Replacements at a mixed aromatic and charged site on the methyltransferase RlmH

The target is ribosomal RNA large subunit methyltransferase H (RlmH) from Eubacteriales, an enzyme that methylates the ribosome's large-subunit RNA. The site poses a mixed chemical problem. Aromatic and aliphatic residues (Tyr16, Phe17, Phe129, Leu133, Val136, Met137) offer a greasy surface, but acids (Glu14, Asp19, Glu23, Glu140) and bases (Arg144, Lys156) lie among and around them. A binder must cover the first group without leaving the second poorly matched. The binder here is a 65-residue helical miniprotein. Structures and outcomes alike are computed, not measured.

Target sequence: MTSVTIIHVGDFKEKYFKDAENEYIKRLKAFCDYKTICIKEESAFGEDSEKLIKKALEKEATAIRAAIPKQAVKIAMCIEGKQLSSTKFADLFKAESRPICFIIGSSFGLDENLKKECDVRLSMSEMTFPHMLARVMLAEQVYRAFAINTGKKYHK
Starting binder: SNEDEFVSRKEVEPILEALLKVAEKKGDKELLEFARSAMKYLRKGGKFTKAQMRIMERILEIFSQ

The predicted pose of the binder on its target:
Amino acid sequence: MTSVTIIHVGDFKEKYFKDAENEYIKRLKAFCDYKTICIKEESAFGEDSEKLIKKALEKEATAIRAAIPKQAVKIAMCIEGKQLSSTKFADLFKAESRPICFIIGSSFGLDENLKKECDVRLSMSEMTFPHMLARVMLAEQVYRAFAINTGKKYHK
Amino acid sequence: SNEDEFVSRKEVEPILEALLKVAEKKGDKELLEFARSAMKYLRKGGKFTKAQMRIMERILEIFSQ
Repeated sequence: MTSVTIIHVGDFKEKYFKDAENEYIKRLKAFCDYKTICIKEESAFGEDSEKLIKKALEKEATAIRAAIPKQAVKIAMCIEGKQLSSTKFADLFKAESRPICFIIGSSFGLDENLKKECDVRLSMSEMTFPHMLARVMLAEQVYRAFAINTGKKYHK
Repeated sequence: SNEDEFVSRKEVEPILEALLKVAEKKGDKELLEFARSAMKYLRKGGKFTKAQMRIMERILEIFSQ
């Protein structure tokens, strides 16, 4: 059974985001081992300071690296990443025996060096979604990918 | 259905308006910022896919419960 891990910086503050994600996680149980790992969001005092933001992202990246499963395909979710059609996104899961690890940063994104260490950079939209909504969107897209690959009817 | 297909403004705008109202009522700053940005994006000619609209509808449904 395919292993899919989502490493995300910060956690849901509101139950309804968690409930939305859980609906897709329940459906995913038929297709894969779907896990989420929460990384503590680092404070960037003054949030206007590029230097403080960079240091916060570097500290988060250290924790992220420690959480990445051994031998995983590393996929950084970022706005500058490649956009894929639903069928091309589903191809990421075909014939892949390695664990697949998606990484979602905070509202400030991900450390640049960490992104360079990843195997793929992906984007879900031209418009930036809040990182909490990005978690829900990713869960939905992974469910759709497995539904496509198995020929199953997509649920609304 | 083709989930990558764009939805019309007529279909998605009411959903964004509902998200804005819900975000304001609950005081959810993050959802409010998203709803405002999404409305601005839409009014500038930006488009949403069917899959994106479904996620927003799901959030509204859960929030209404």

The first mutant carries three replacements in binder helix 3: phenylalanine in place of Gln52, valine in place of Ile55 and leucine in place of Arg58. Gln52 touches target Phe129, and Ile55 lies against Met137 and Glu140. Arg58 forms a salt bridge with Glu23 and hydrogen-bonds to the backbone of Lys156, but sits near the like-charged Arg27. The mutant comes out far ahead of the starting design in the prediction, and all three replacements carry forward. Phe52 now reaches Met137 as well as Phe129, Val55 adds Val136, and Leu58 contacts Ala20, Glu23 and Tyr24. The added nonpolar surface probably helps, though the three effects cannot be separated.

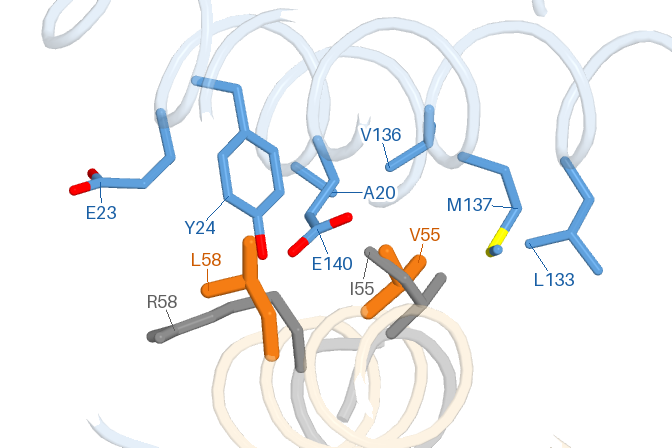
Valine in place of Ile55 and leucine in place of Arg58, near target residues Glu23, Tyr24, Val136 and Met137; old side chains are gray, new ones orange and the target's blue. Here and below, any dashes link polar atoms that lie close in one sampled model; only those that persist from model to model count as bonds in the text.

The next mutant puts glutamate in place of Phe52, the helix 3 residue lying on target Phe129 and Met137. It is predicted to be strongly deleterious, and the current lead stands. Glu52 gains a hydrogen bond to Ser125 and still touches both nonpolar residues. A charged group is likely a poor partner for that greasy surface, and here the single replacement isolates the effect.

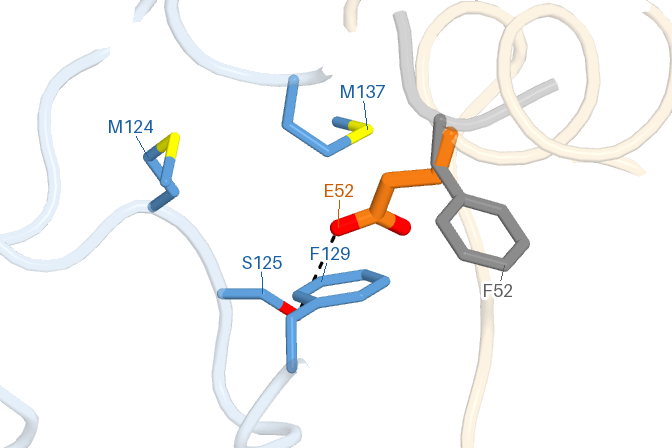
Glutamate in place of Phe52, with target residues Ser125, Phe129 and Met137.

Another triple mutant of helix 3 has tryptophan in place of Arg54, tyrosine in place of Val55 and valine in place of Ile59. In the current lead, Arg54 touches Tyr154, Val55 meets Val136, Met137 and Glu140, and Ile59 covers Tyr16 and Phe17. By the score the mutant is far inferior, so none of the three is kept. The model cannot place this binder with confidence, so there are no reliable new contacts to explain the result or divide the blame.

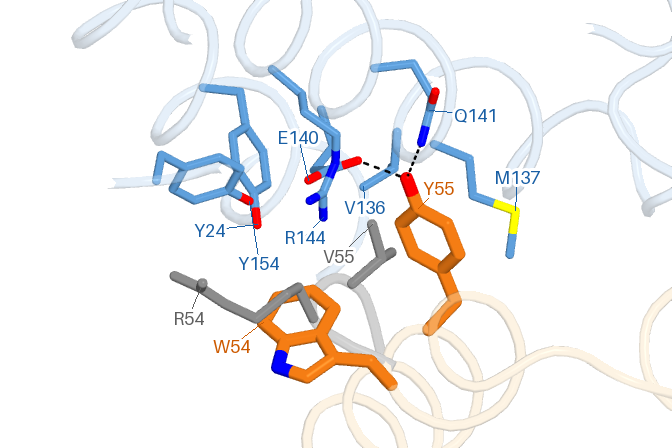
Tryptophan in place of Arg54 and tyrosine in place of Val55, with target residues Val136, Met137, Glu140 and Tyr154.

Glutamine then takes the place of both Glu11, a helix 1 residue with no steady target contact, and Met56, a helix 3 residue resting on Leu133. The pair is predicted to be neutral, and the lead is unchanged. Gln56 still touches Leu133, while Arg54 gives up Tyr154 for a hydrogen bond to the backbone of Lys156. Position 56 appears to tolerate a polar side chain of similar length.

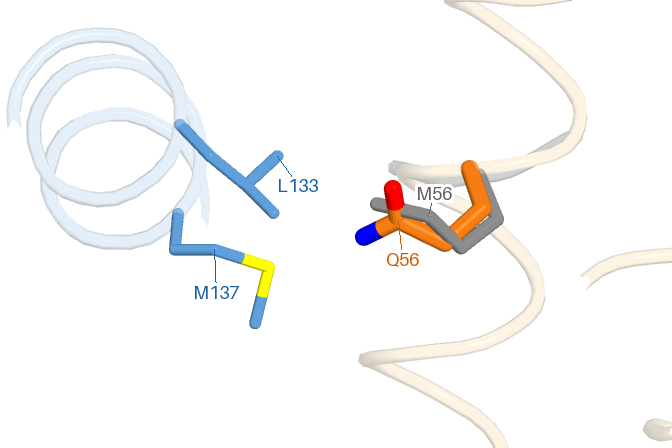
Glutamine in place of Met56, with target residues Leu133 and Met137.

A single replacement follows, methionine in place of Val55, which sits against Val136, Met137 and Glu140. This mutant falls far behind the current lead in the prediction and is set aside. Met55 keeps Met137 and Glu140 but loses Val136, and the whole binder shifts, with Met56 leaving Leu133. The longer side chain probably does not fit the space that valine fills.

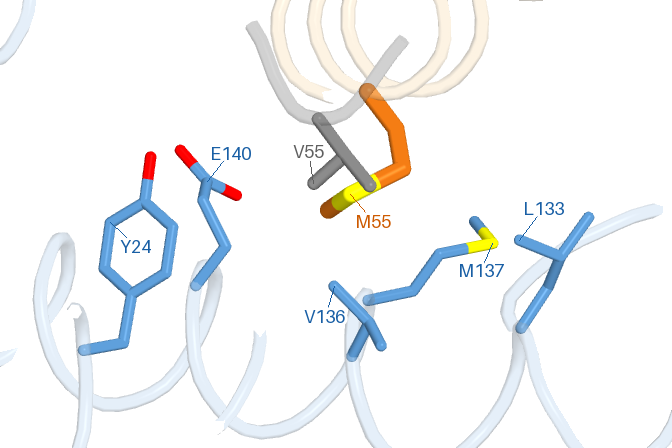
Methionine in place of Val55, with target residues Leu133, Val136, Met137 and Glu140.

The next mutant combines serine in place of Val7, leucine in place of Tyr41 and proline in place of Arg54. Val7, in a loop, has no steady target contact; Tyr41, in helix 2, hydrogen-bonds to Glu126 and covers Met127; Arg54 touches Tyr154. The combination is predicted to be highly deleterious, and the lead stays as it was. Leu41 keeps only Met127, and Pro54 moves to Glu140. Proline generally disrupts a helix, which may contribute, but the lost hydrogen bond at 41 is not ruled out.

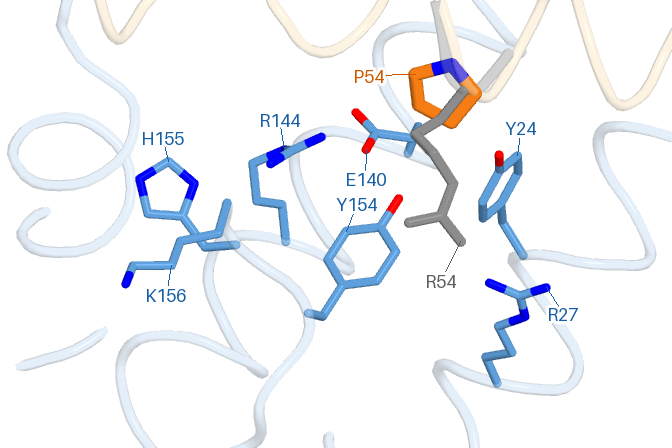
Proline in place of Arg54, with target residues Glu140, Arg144, Tyr154 and Lys156.

Arginine in place of Glu11 is paired with tyrosine in place of Asp28. Glu11 again has no steady contact, whereas Asp28, in a loop, hydrogen-bonds to Tyr16 despite the nearby like charge of Glu14. The mutant is inferior by a wide margin, and neither replacement is retained. Tyr28 lies on Met127, but in a different binding pose, so the contacts do not show which replacement is at fault.

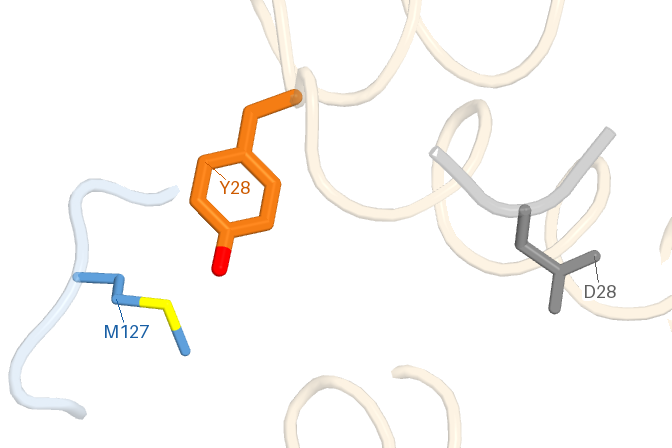
Tyrosine in place of Asp28, near target residue Met127, with the old binder laid onto the new pose.

Position 55 changes alone once more, with isoleucine in place of the valine that touches Val136, Met137 and Glu140. The result is far behind the current lead in the prediction, and valine remains. Ile55 keeps all three contacts, but neighboring Phe52 loses Met137. Even one extra carbon may crowd this spot now that phenylalanine occupies position 52.

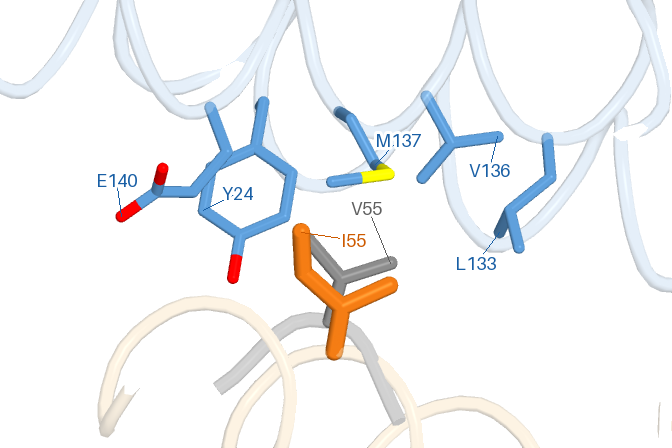
Isoleucine in place of Val55, with target residues Tyr24, Val136, Met137 and Glu140.

Two helix 3 replacements come next: glutamate in place of Lys50, which touches Lys156, and methionine in place of Phe52, which covers Phe129 and Met137. Together they are predicted to be deleterious, and the lead holds. Glu50 gains a salt bridge with Arg144, and Met52 keeps its old partners and adds Ser125. Elsewhere, Leu31 loses Phe17 and Met56 loses Leu133. Loss of the aromatic ring facing Phe129 is a plausible cause, though not an isolated one.

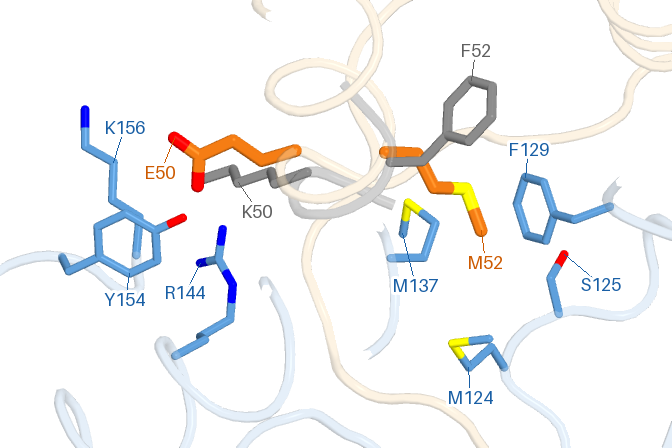
Glutamate in place of Lys50 and methionine in place of Phe52, with target residues Ser125, Phe129, Met137 and Arg144.

The following mutant has serine in place of Ala51 and valine in place of Arg54, both in helix 3. Ala51 makes only slight contact with Met137, Glu140, Gln141 and Arg144, while Arg54 touches Tyr154. This mutant is superior by the score and becomes the current lead with both replacements. Ser51 hydrogen-bonds to Glu140, Gln141 and Arg144, and Val54 rests on Glu140. A small hydroxyl group seems well matched to that polar cluster, though valine may share the credit.

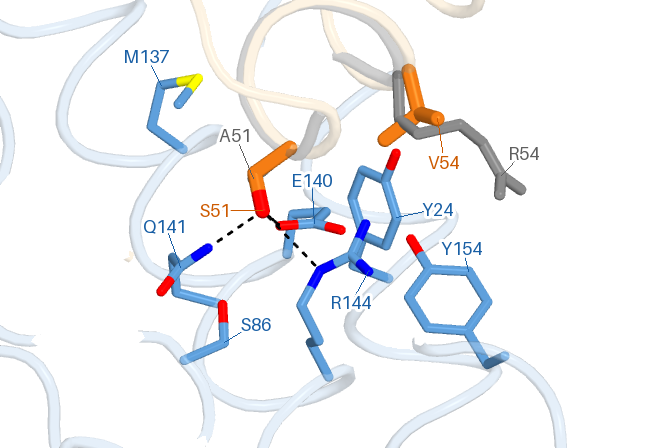
Serine in place of Ala51 and valine in place of Arg54, with target residues Glu140, Gln141, Arg144 and Tyr154.

Near the end of helix 3, lysine is tried in place of Ile62, which touches Tyr16, Asp19 and Ala20. The single replacement comes out plainly ahead in the prediction and is carried forward. Lys62 keeps all three contacts and adds a salt bridge with Glu23. Its positive charge likely suits this acidic edge, while its carbon chain still covers Tyr16. Lys26 also pairs with Glu14 in the new model, although Asp28 loses its hydrogen bond to Tyr16.

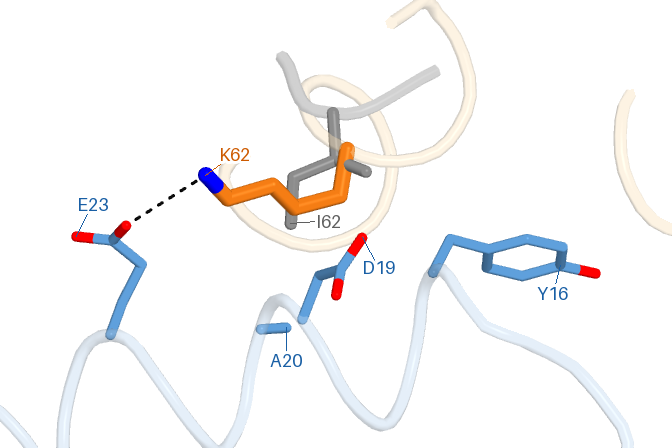
Lysine in place of Ile62, with target residues Tyr16, Asp19, Ala20 and Glu23.

Three replacements at the rim follow: arginine in place of Asn2, methionine in place of Glu5 and asparagine in place of Glu30. The backbone of Asn2 hydrogen-bonds to Ser85, Glu5 grazes Lys156, and Glu30, in helix 2, touches Pro130. The mutant is predicted to be neutral, and the lead is unchanged. Arg2 has no steady contact, Met5 lies more firmly on Lys156, and Asn30 makes only slight contact. Small gains and losses may cancel here.

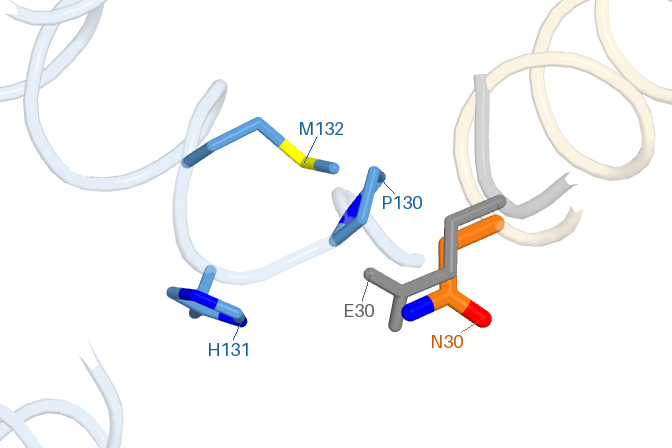
Asparagine in place of Glu30, with target residues Pro130, His131 and Met132.

Valine next replaces both Ala38, which touches Met127 from helix 2, and Phe63, which lies on Tyr16 from helix 3. The mutant comes out behind in the prediction, and neither change is kept. Val38 has a weaker contact with Met127, Val63 still touches Tyr16, and Lys26 loses its salt bridge with Glu14. Trading an aromatic ring for a smaller side chain at 63 may cost coverage of Tyr16, but position 38 could matter equally.

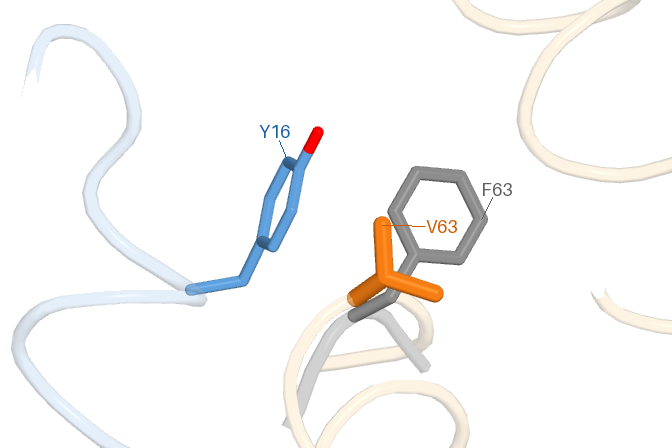
Valine in place of Phe63, with target residue Tyr16.

Threonine in place of Lys26 is combined with glutamate in place of Asp28. Lys26, in helix 1, pairs with Glu14 and covers Tyr16; Asp28 makes only slight contact with Tyr16, Phe17 and Met132. The score barely distinguishes this mutant from the current lead, which stays in place. Thr26 loses the salt bridge, while Glu28 gains a hydrogen bond to Tyr16 but sits beside like-charged Glu14. The new hydrogen bond may offset the lost charge pair.

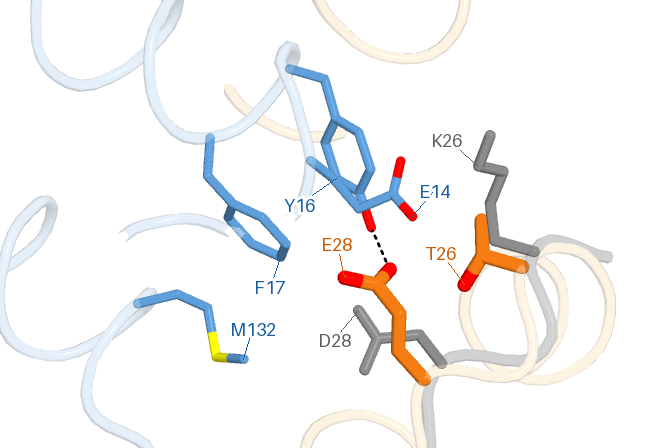
Threonine in place of Lys26 and glutamate in place of Asp28, with target residues Glu14, Tyr16, Phe17 and Met132.

Lys26 changes again, this time to glutamate, alongside methionine in place of Ile59, which covers Tyr16 and Phe17. The pair is inferior by the score, and the lead does not move. Glu26 now faces Glu14, while Met59 keeps its contacts and adds Leu133. Repulsion between the two acids is a likely contributor, with the effect at 59 unresolved.

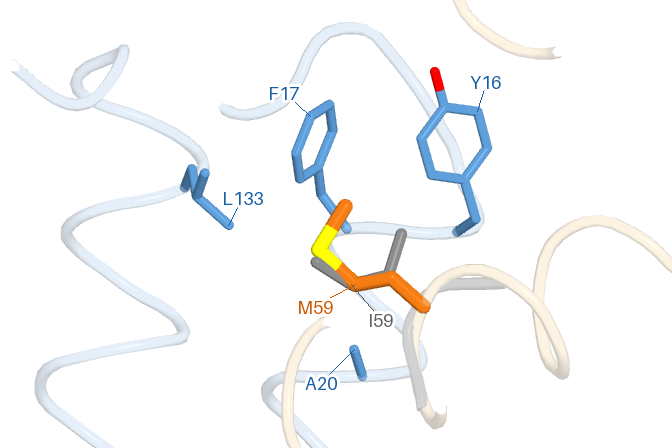
Methionine in place of Ile59, with target residues Tyr16, Phe17, Ala20 and Leu133.

The next mutant has leucine in place of Glu5, which grazes Lys156, and methionine in place of Phe34, the helix 2 residue that spans Met127, Phe129, Pro130 and Leu133. It is predicted to be deleterious and is not adopted. Leu5 gains contact with His155 and Lys156, but Met34 loses Met127, and Phe52 loses Met137. The missing aromatic ring at 34 probably weakens coverage of this nonpolar patch.

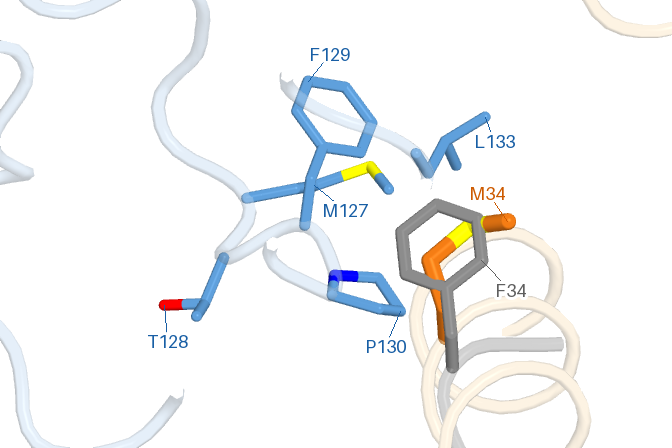
Methionine in place of Phe34, with target residues Met127, Phe129, Pro130 and Leu133.

Finally, arginine in place of Glu30, which touches Pro130, is joined by methionine in place of Leu31, which sits on Phe17 and Leu133. This mutant also ends up behind the current lead. Arg30 barely meets His131, and Met31 keeps Phe17 but loses Leu133; Lys26 also loses Glu14. Poorer nonpolar coverage by Met31 may explain part of the deficit.

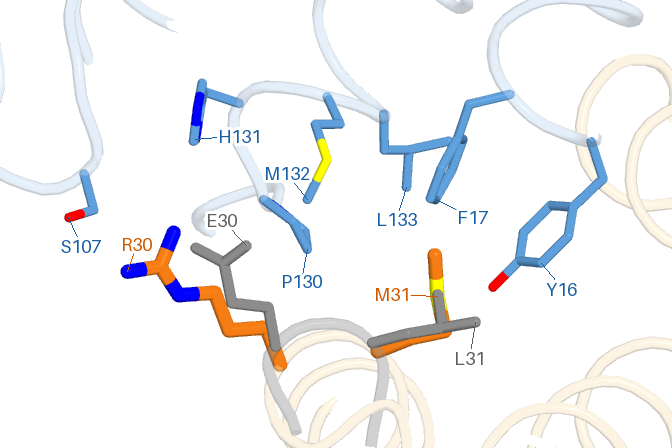
Arginine in place of Glu30 and methionine in place of Leu31, with target residues Phe17, Pro130, His131 and Leu133.

The best design overall is therefore the lead that gains Lys62. It differs from the start by Ser51, Phe52, Val54, Val55, Leu58 and Lys62, and is predicted to be far superior to it.

Final binder: SNEDEFVSRKEVEPILEALLKVAEKKGDKELLEFARSAMKYLRKGGKFTKSFMVVMELILEKFSQ

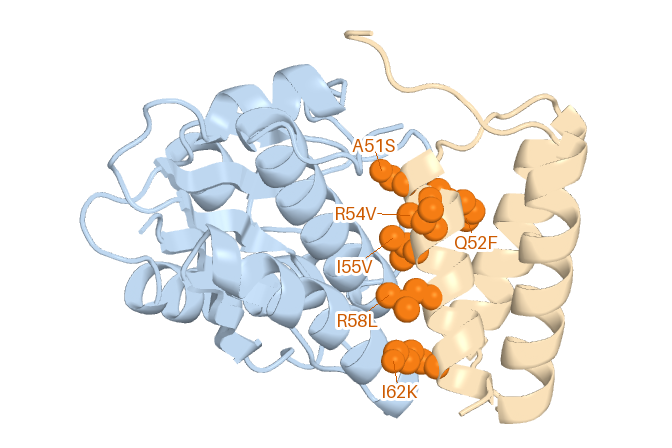
The whole final complex, with the target in pale blue, the binder in pale orange and the side chains that differ from the start as orange spheres.

For this target, the predictions favor a helix 3 that carries most of the interface. Position 52 wants a large aromatic side chain against Phe129 and Met137; glutamate there is strongly disfavored, and methionine is doubtful. Position 55 wants valine, because both longer aliphatic side chains tried against it score far worse. Serine at 51 and valine at 54 are favored as a pair, as is leucine at 58 within its original trio. Lysine at 62 has the clearest support, joining nonpolar cover for Tyr16 to a charge partner for Glu23.

Around this core, the predictions favor keeping Phe34, Leu31 and Phe63 on the nonpolar surface and Tyr41 beside Glu126 and Met127, although their replacements were tested only in combination. Position 26 should avoid a negative charge near Glu14; lysine suits it, but threonine appears tolerable alongside Glu28. Positions 11 and 56 accept glutamine. The main things to avoid are charge against Phe129, extra bulk at 55 and, more tentatively, proline within helix 3.